Substitutions in a minibinder against a Bacillales effector binding protein

The target is an effector binding domain-containing protein from Bacillales.

Target sequence: MEVKTIASFECGIIEKEYQLVGQSITANFPKGFPDAAIKVQMDFERRMDEIANSKSKQVLFSPYMSNGIFATYFASLEVDELNEIPDGMMGLELPLMKYAKICCSNRTIDQGYSKLFAWMGENGYKQNQFNDSCPIEIFYLENGAKEEVVEILIPIH

Starting minibinder sequence: NQEELEESKEKVEEVKAELMEVQDEVLSKMGTGPSPELLALFEYMQQKFFILVSKYVRLKERS

Predicted starting complex, target first:
């Protein structure tokens, strides 16, 4: 199968804010990973249908953040309003921010990361590491397709 | 496929071990201040690790 469309490696800039509903997990870093990320995504995928006001149940958002000792990993869906949060879930507001993004797939995420940072360097973009900024991974689930479209978003100044 | 999944897990564990070494060095220098170069390496490796974690998690969920 030709995968060039899925793994296009198309880079660009987007300016977006996000309202997300889902689950998070915080664990020792890096020792608690990948197990923590597996658990939160697996638990959330079983409960995604409980989020009645999601924009799509086929687009999964995973922002992540670390202080170098602990890390928090999210599994969430985008919503229009944070007004109906299922029991045991949380709302997360990500403020309006610029992101450098690349389109890849679940099989090429590592290549996507490398290419995105190279593209950022070539174009003079620098990652924003201030409070309230975090990288975001967006997974396009396509009804259980084995190869998923993935977008990597790196906040930039 | 199962081979890709196992390769992805191995890569996660390889980078995890490398990241733990860099983390230990950063922590050992907290009193004197880690160099900007060491801190940049640590940030780079943290991001690399998370990307590989996400790859493994998604391959596992689709396996």
């Amino acid at each position: 199968m030709e995968v060039k469309t899925i793994a296009s490696f198309e880079c660009g800039i987007i300016e977006k804010e996000y309202q997300l509903v889902g689950q998070s997990i915080t664990a020792n870093f890096p020792k608690g990973f990948p197990d923590a990320a597996i658990k939160v995504q697996m638990d959330f995928e079983r409960r995604m249908d409980e989020i009645a006001n999601s924009k799509s149940k086929q687009v999964l958002f995973s922002p992540y953040m670390s202080n170098g000792i602990f890390a928090t990993y999210f599994a969430s869906l985008e919503v229009d309003e944070l007004n109906e949060i299922p029991d045991g879930m949380m709302g997360l507001e990500l403020p309006l921010m610029k992101y450098a993004k690349i389109c890849c797939s679940n099989r090429t995420i590592d290549q996507g990361y490398s290419k995105l940072f190279a593209w950022m360097g070539e174009n003079g973009y620098k990652q924003n590491q201030f409070n309230d900024s975090c990288p975001i991974e967006i997974f396009y689930l396509e009804n259980g397709a084995k190869e998923e479209v993935v977008e990597i978003l790196i906040p930039i100044h | 496929n199962q081979e890709e999944l196992e390769e992805s897990k191995e890569k996660v564990e390889e980078v995890k071990a490398e990241l733990m070494e860099v983390q230990d060095e950063v922590l050992s220098k907290m009193g004197t201040g880690p160099s900007p170069e060491l801190l940049a390496l640590f940030e780079y490796m943290q991001q690399k690790f998370f990307i590989l974690v996400s790859k493994y998690v998604r391959l596992k969920e689709r396996s």

All structures and binding effects described here come from computational prediction, not from experiment.

Step 1. F42Q and Q46D, in the binder's second helix, are predicted to diminish binding sharply, leaving no reliable placement on the target. In the starting design, Phe42 rests against target Gly68, while Gln46 touches target Phe29 and hydrogen-bonds to Ser66. Losing a ring and putting a charge beside Phe29 could each be costly. The starting design is retained.

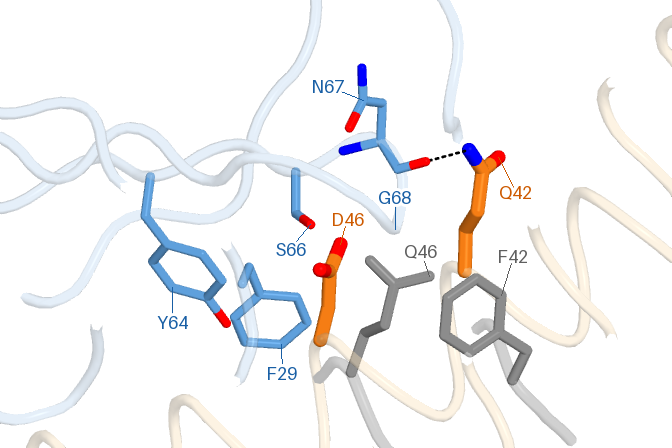
F42Q and Q46D with target Phe29, Ser66 and Gly68, showing old side chains in gray, new ones in orange and target residues in blue. The close-ups each come from a single predicted structure, whose polar contacts are dashed; the discussion ignores those that don't recur across predictions.

Step 2. With E43M and R58E, the modelled interface deteriorates severely and the binder's position becomes uncertain. Binder Glu43 only grazes target Gln129, but Arg58 forms salt bridges with target Glu45 and Glu148, hydrogen-bonds to Gln41 and touches Phe139. Reversing its charge probably turns attraction into repulsion, although E43M may contribute. Neither substitution is kept.

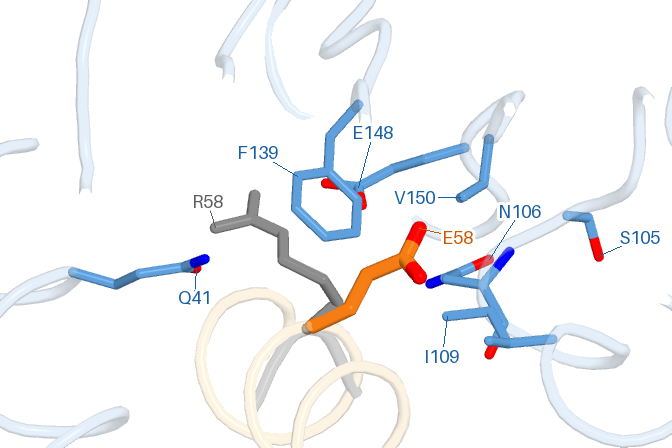
R58E with target Gln41, Phe139 and Glu148.

Step 3. Q23S and F49M are predicted to boost binding. In the first helix, Ser23 gives up the hydrogen bonds that Gln23 makes to the target backbone at Phe29 and Gly68. In the second, Met49 preserves the contacts of Phe49 with target Phe29, Pro30 and Phe33, and nearby binder Val53 now also reaches Phe33. Flexible methionine may fit this nonpolar loop more comfortably, though the contacts do not clearly explain the gain. Both substitutions enter the best design so far.

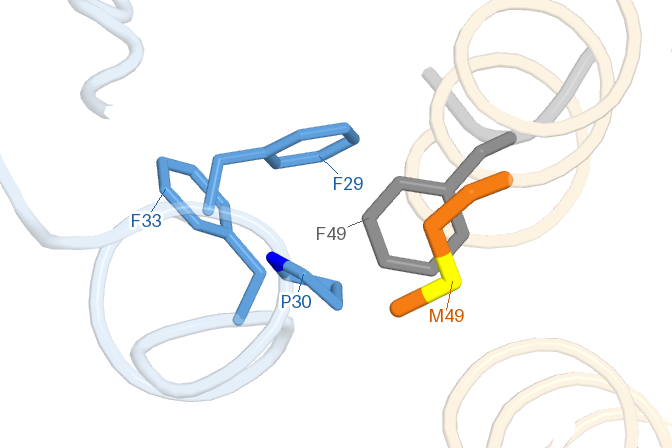
F49M with target Phe29, Pro30 and Phe33.

Step 4. K55D and R58L are predicted to destabilize the complex greatly, and no dependable pose emerges. Binder Lys55 ordinarily pairs with target Asp110 and hydrogen-bonds to the backbone of Arg107. Aspartate would face a like charge, while leucine cannot reproduce the salt bridges of binder Arg58. The pair probably strips away too much charge complementarity, and it is discarded.

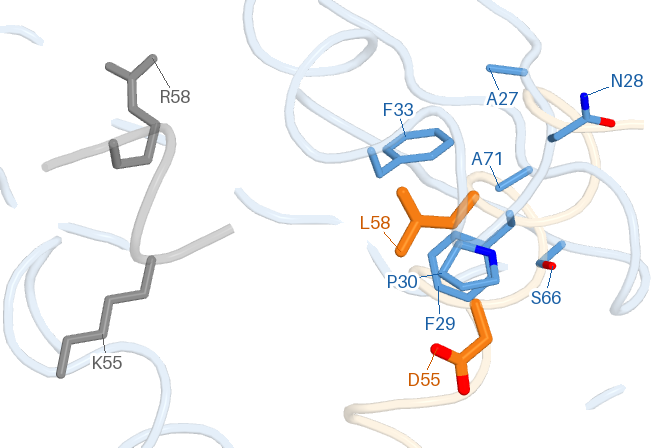
K55D and R58L, drawn with target residues including Phe29, Pro30 and Phe33.

Step 5. F50M and I51A improve the modelled interface. Binder Met50 still meets target Phe29 and Tyr64, but exchanges the contacts of Phe50 with Ser66 and Ala71 for one with Tyr73. Ala51 stays against target Tyr113 and lets go of Asp110, which binder Leu52 now touches. Less bulk may let the helix settle among these aromatic side chains, though neither substitution can be credited alone. Both are carried forward.

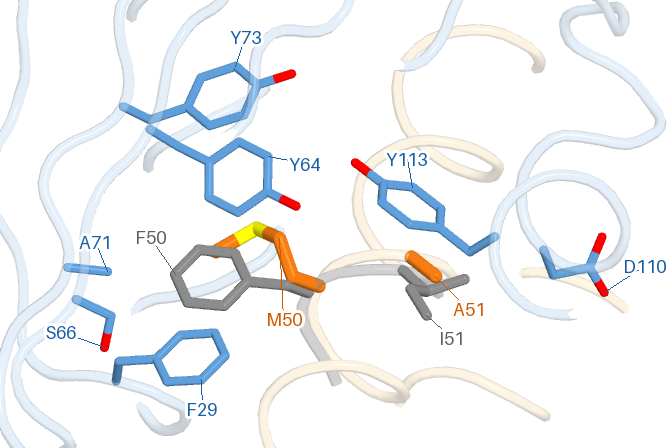
F50M and I51A with target Phe29, Tyr64, Tyr73, Asp110 and Tyr113.

Step 6. Q46R and E61T leave predicted binding essentially unchanged. Binder Arg46 keeps the contact with target Phe29 and replaces a hydrogen bond to the Gly68 backbone with bonds to Ser66 and the Asn67 backbone. Thr61 removes a negative charge near target Glu45 but only brushes Gln41 and Met42. These attractive-looking changes bring no net benefit and are not adopted.

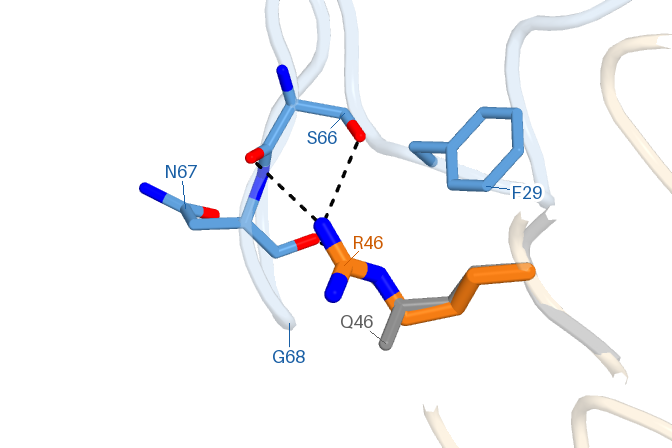
Q46R with target Phe29, Ser66, Asn67 and Gly68.

Step 7. L19W and Y56S are predicted to diminish binding greatly, with no trustworthy arrangement of the chains. Leu19, in the binder's first helix, lies against target Phe29 and Pro30, and Tyr56, in the second, covers target Pro34 and Ile38. Tryptophan may crowd one site while serine leaves the other bare. Both original residues stay.

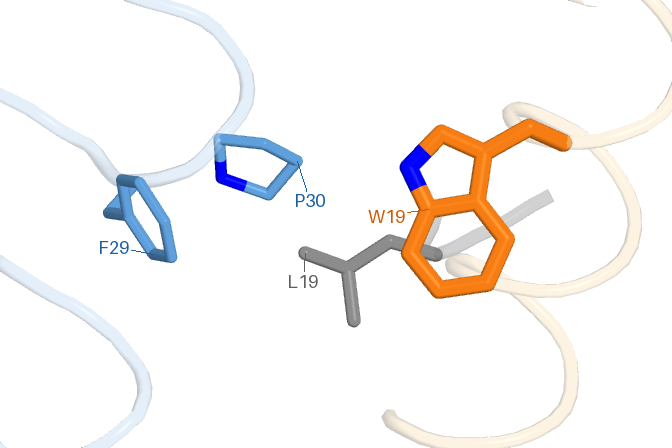
L19W with target Phe29 and Pro30.

Step 8. L52A alone is predicted to destabilize the complex severely, leaving the binder without a convincing pose. Binder Leu52 touches only target Asp110, which hardly explains so large an effect. Its bulk might also support the binder's own fold or shelter the neighboring salt bridge from binder Lys55. Leucine is retained.

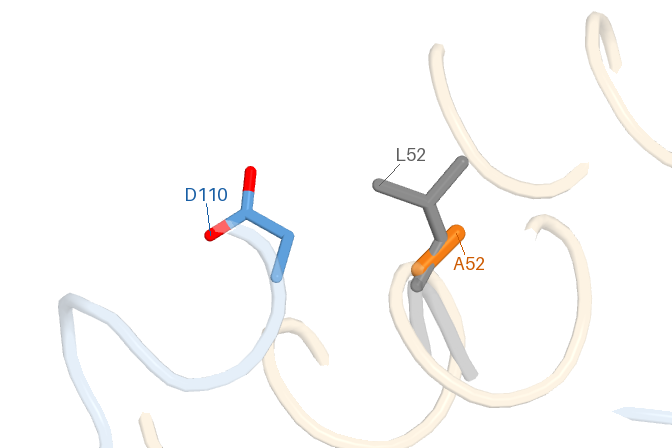
L52A with target Asp110.

Step 9. After M49K and R62Q, the modelled interface deteriorates sharply and cannot be located with confidence. Binder Met49 sits against target Phe29 and Pro30, a nonpolar surface that accepts phenylalanine or methionine but probably not a charge. Near the binder's C terminus, glutamine cannot sustain the salt bridge from Arg62 to target Glu148. Either change could be responsible, and both are dropped.

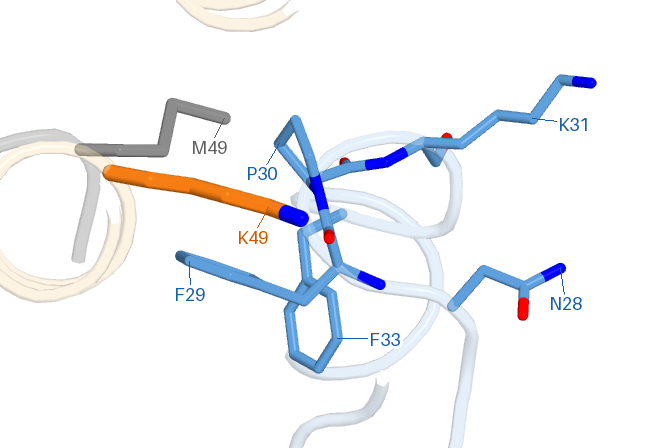
M49K with target Phe29, Pro30 and Phe33.

Step 10. A51S and V53A are predicted to diminish binding steeply, and the binder's placement is unresolved. Binder Ala51 faces target Tyr113, while Val53 nestles against target Phe33 and Pro34. Serine adds a hydroxyl where isoleucine and alanine have both served, and trimming valine may leave a gap. The best design so far is unchanged.

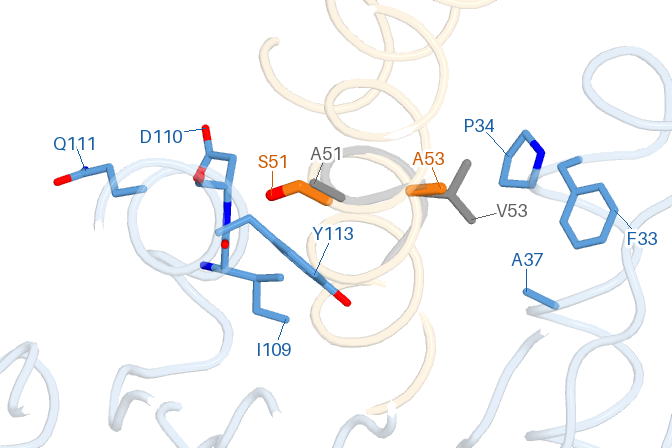
A51S and V53A with target Phe33, Pro34 and Tyr113.

Step 11. E43Q and Q47D are predicted to destabilize the complex greatly, yielding no reliable pose. Binder Glu43 here hydrogen-bonds to target Gln129, something glutamine could in principle also do. Binder Gln47 lies along target Tyr113 and Phe117, so a shorter, charged aspartate beside these rings is the likelier problem. Neither substitution is kept.

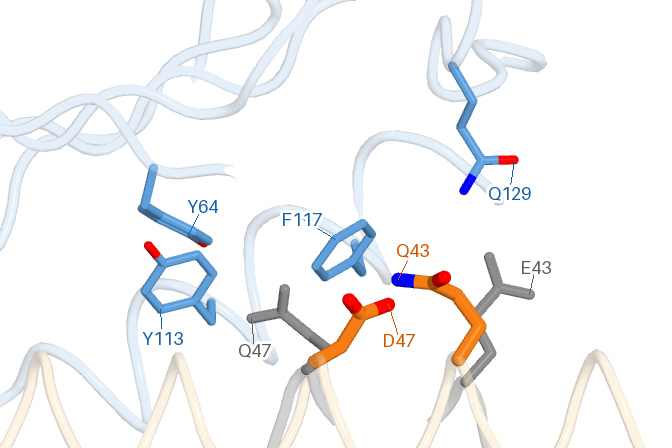
E43Q and Q47D with target Tyr113, Phe117 and Gln129.

Step 12. With Q47M and S54M, the modelled interface deteriorates greatly. Binder Met47 keeps target Tyr113 and Phe117 and additionally reaches Pro135 and Ile154. Met54 touches target Tyr73, Glu137 and Phe139 but forfeits the hydrogen bond from Ser54 to Glu137. Binder Met49, Val53 and Lys55 also each lose a contact. The new bulk may shift the helix and bury Glu137 without its partner, so added contact need not mean a better fit. The pair is set aside.

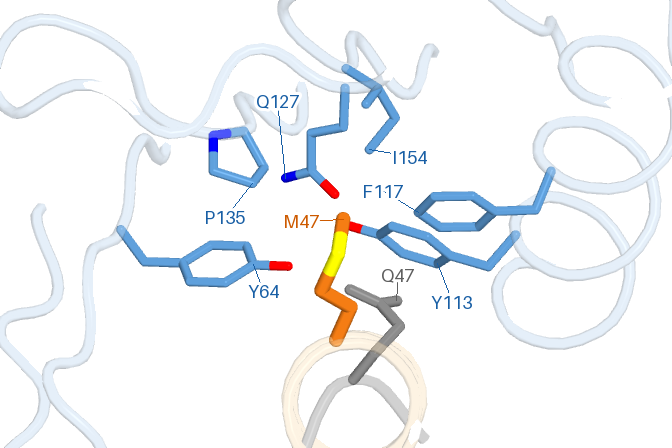
Q47M with target Tyr113, Phe117, Pro135 and Ile154.

Step 13. R62F is predicted to diminish binding drastically, with no credible docked position. Binder Arg62 lies against target Lys146 and forms a salt bridge with Glu148, which phenylalanine cannot do. This single substitution suggests that the charge pair matters even at the end of the helix, consistent with step 9. Arginine stays.

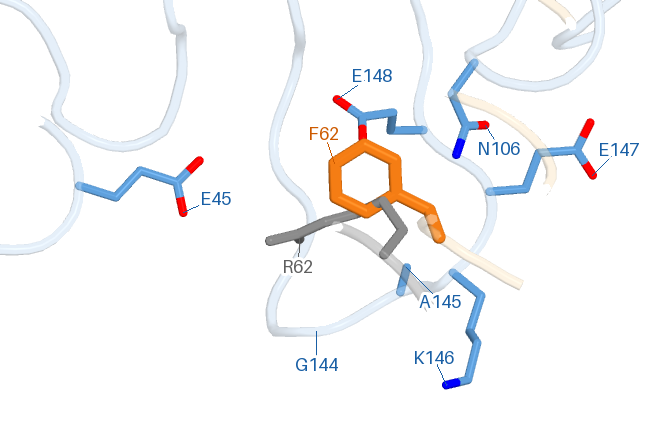
R62F with target Lys146 and Glu148.

Step 14. F42W is predicted to stabilize the complex. Like Phe42, binder Trp42 rests on target Gly68, while binder Gln46 loses its hydrogen bond to that residue's backbone. No new partner explains the gain, but glycine leaves the loop backbone exposed, and a broader ring may cover it better. Trp42 joins the best design so far.

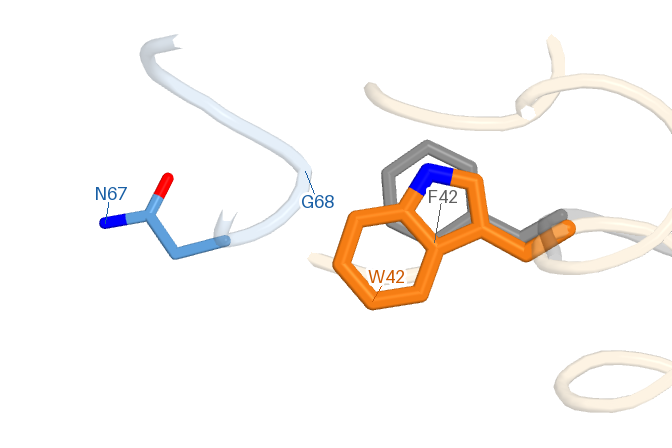
F42W with target Asn67 and Gly68.

Step 15. L27M and R58M make the modelled interface deteriorate severely, and the pose becomes uncertain. Leu27, in the binder's first helix, touches target Ile69, and methionine is a fairly conservative replacement. Met58 might preserve the contacts of Arg58 with target Ile109 and Phe139, but not its salt bridges. As in steps 2 and 4, losing arginine is the probable cause, although it is never changed alone. Both substitutions are discarded.

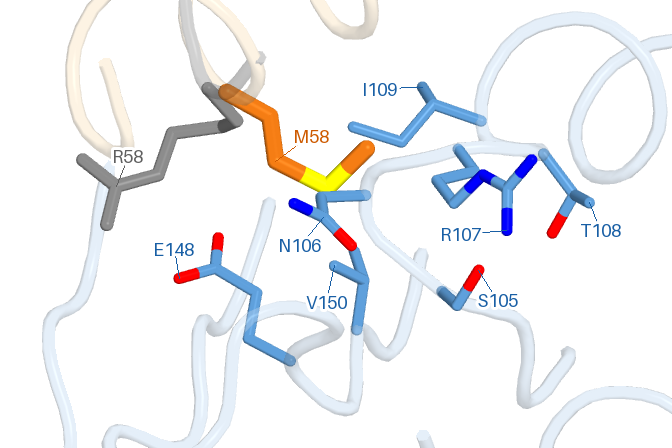
R58M with target Asn106, Ile109 and Glu148.

Step 16. E43L and E61M leave predicted binding about the same. Binder Leu43 loses the faint contact of Glu43 with target Gln129, suggesting that position 43 matters little. Met61 removes a like charge beside target Glu45 and lies against Gln41, Met42 and Glu45, but binder Arg58 loses its salt bridge to Glu45. These effects may cancel, and the pair is not adopted.

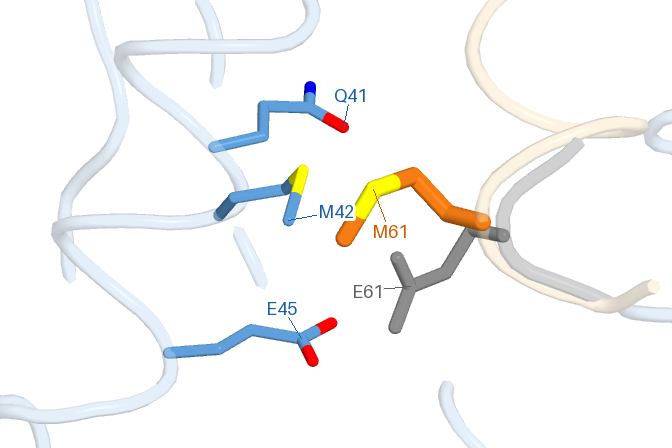
E61M with target Gln41, Met42 and Glu45.

The best design overall comes from step 14 and carries Q23S, F42W, F49M, F50M and I51A. It is predicted to bind far better than the starting design, and its interface is modelled with confidence.

Final sequence: NQEELEESKEKVEEVKAELMEVSDEVLSKMGTGPSPELLALWEYMQQKMMALVSKYVRLKERS

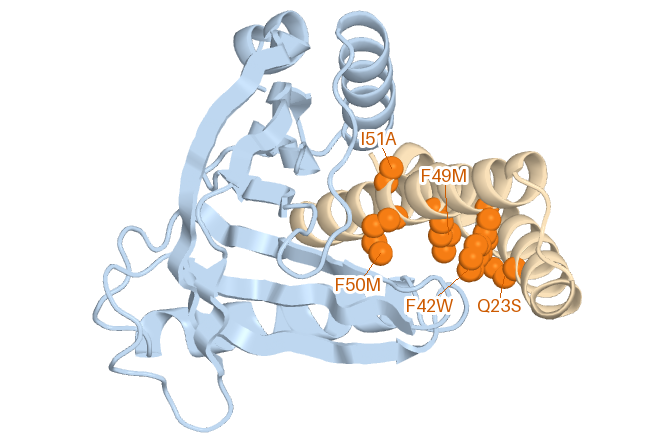
The final complex, with the target in pale blue, the binder in pale orange and the side chains that differ from the start as orange spheres.

Against this target, the predictions favor a closely fitted nonpolar surface, supplied mostly by the binder's second helix. Binder Leu19, Met49, Val53 and Tyr56 cover the target surface running from Phe29 to Ile38. Flexible Met50 meets target Phe29, Tyr64 and Tyr73, small Ala51 faces Tyr113, and a broad ring at binder position 42 covers Gly68. Binder position 52 needs the bulk of leucine rather than alanine, and position 23 accepts serine. Gln47 beside target Phe117 and Ser54 bonded to target Glu137 are best preserved.

The predictions also favor positive charges toward the end of that helix: Lys55 for target Asp110, Arg58 for Glu45 and Glu148, and Arg62 for Glu148. They argue against removing or reversing these charges, placing charges at binder positions 47 and 49, or enlarging 47 and 54 together. Removing the like charge at binder position 61 brings no predicted gain in the pairs tried. Because most substitutions come in pairs, the evidence for individual positions is firmest at 42, 52 and 62.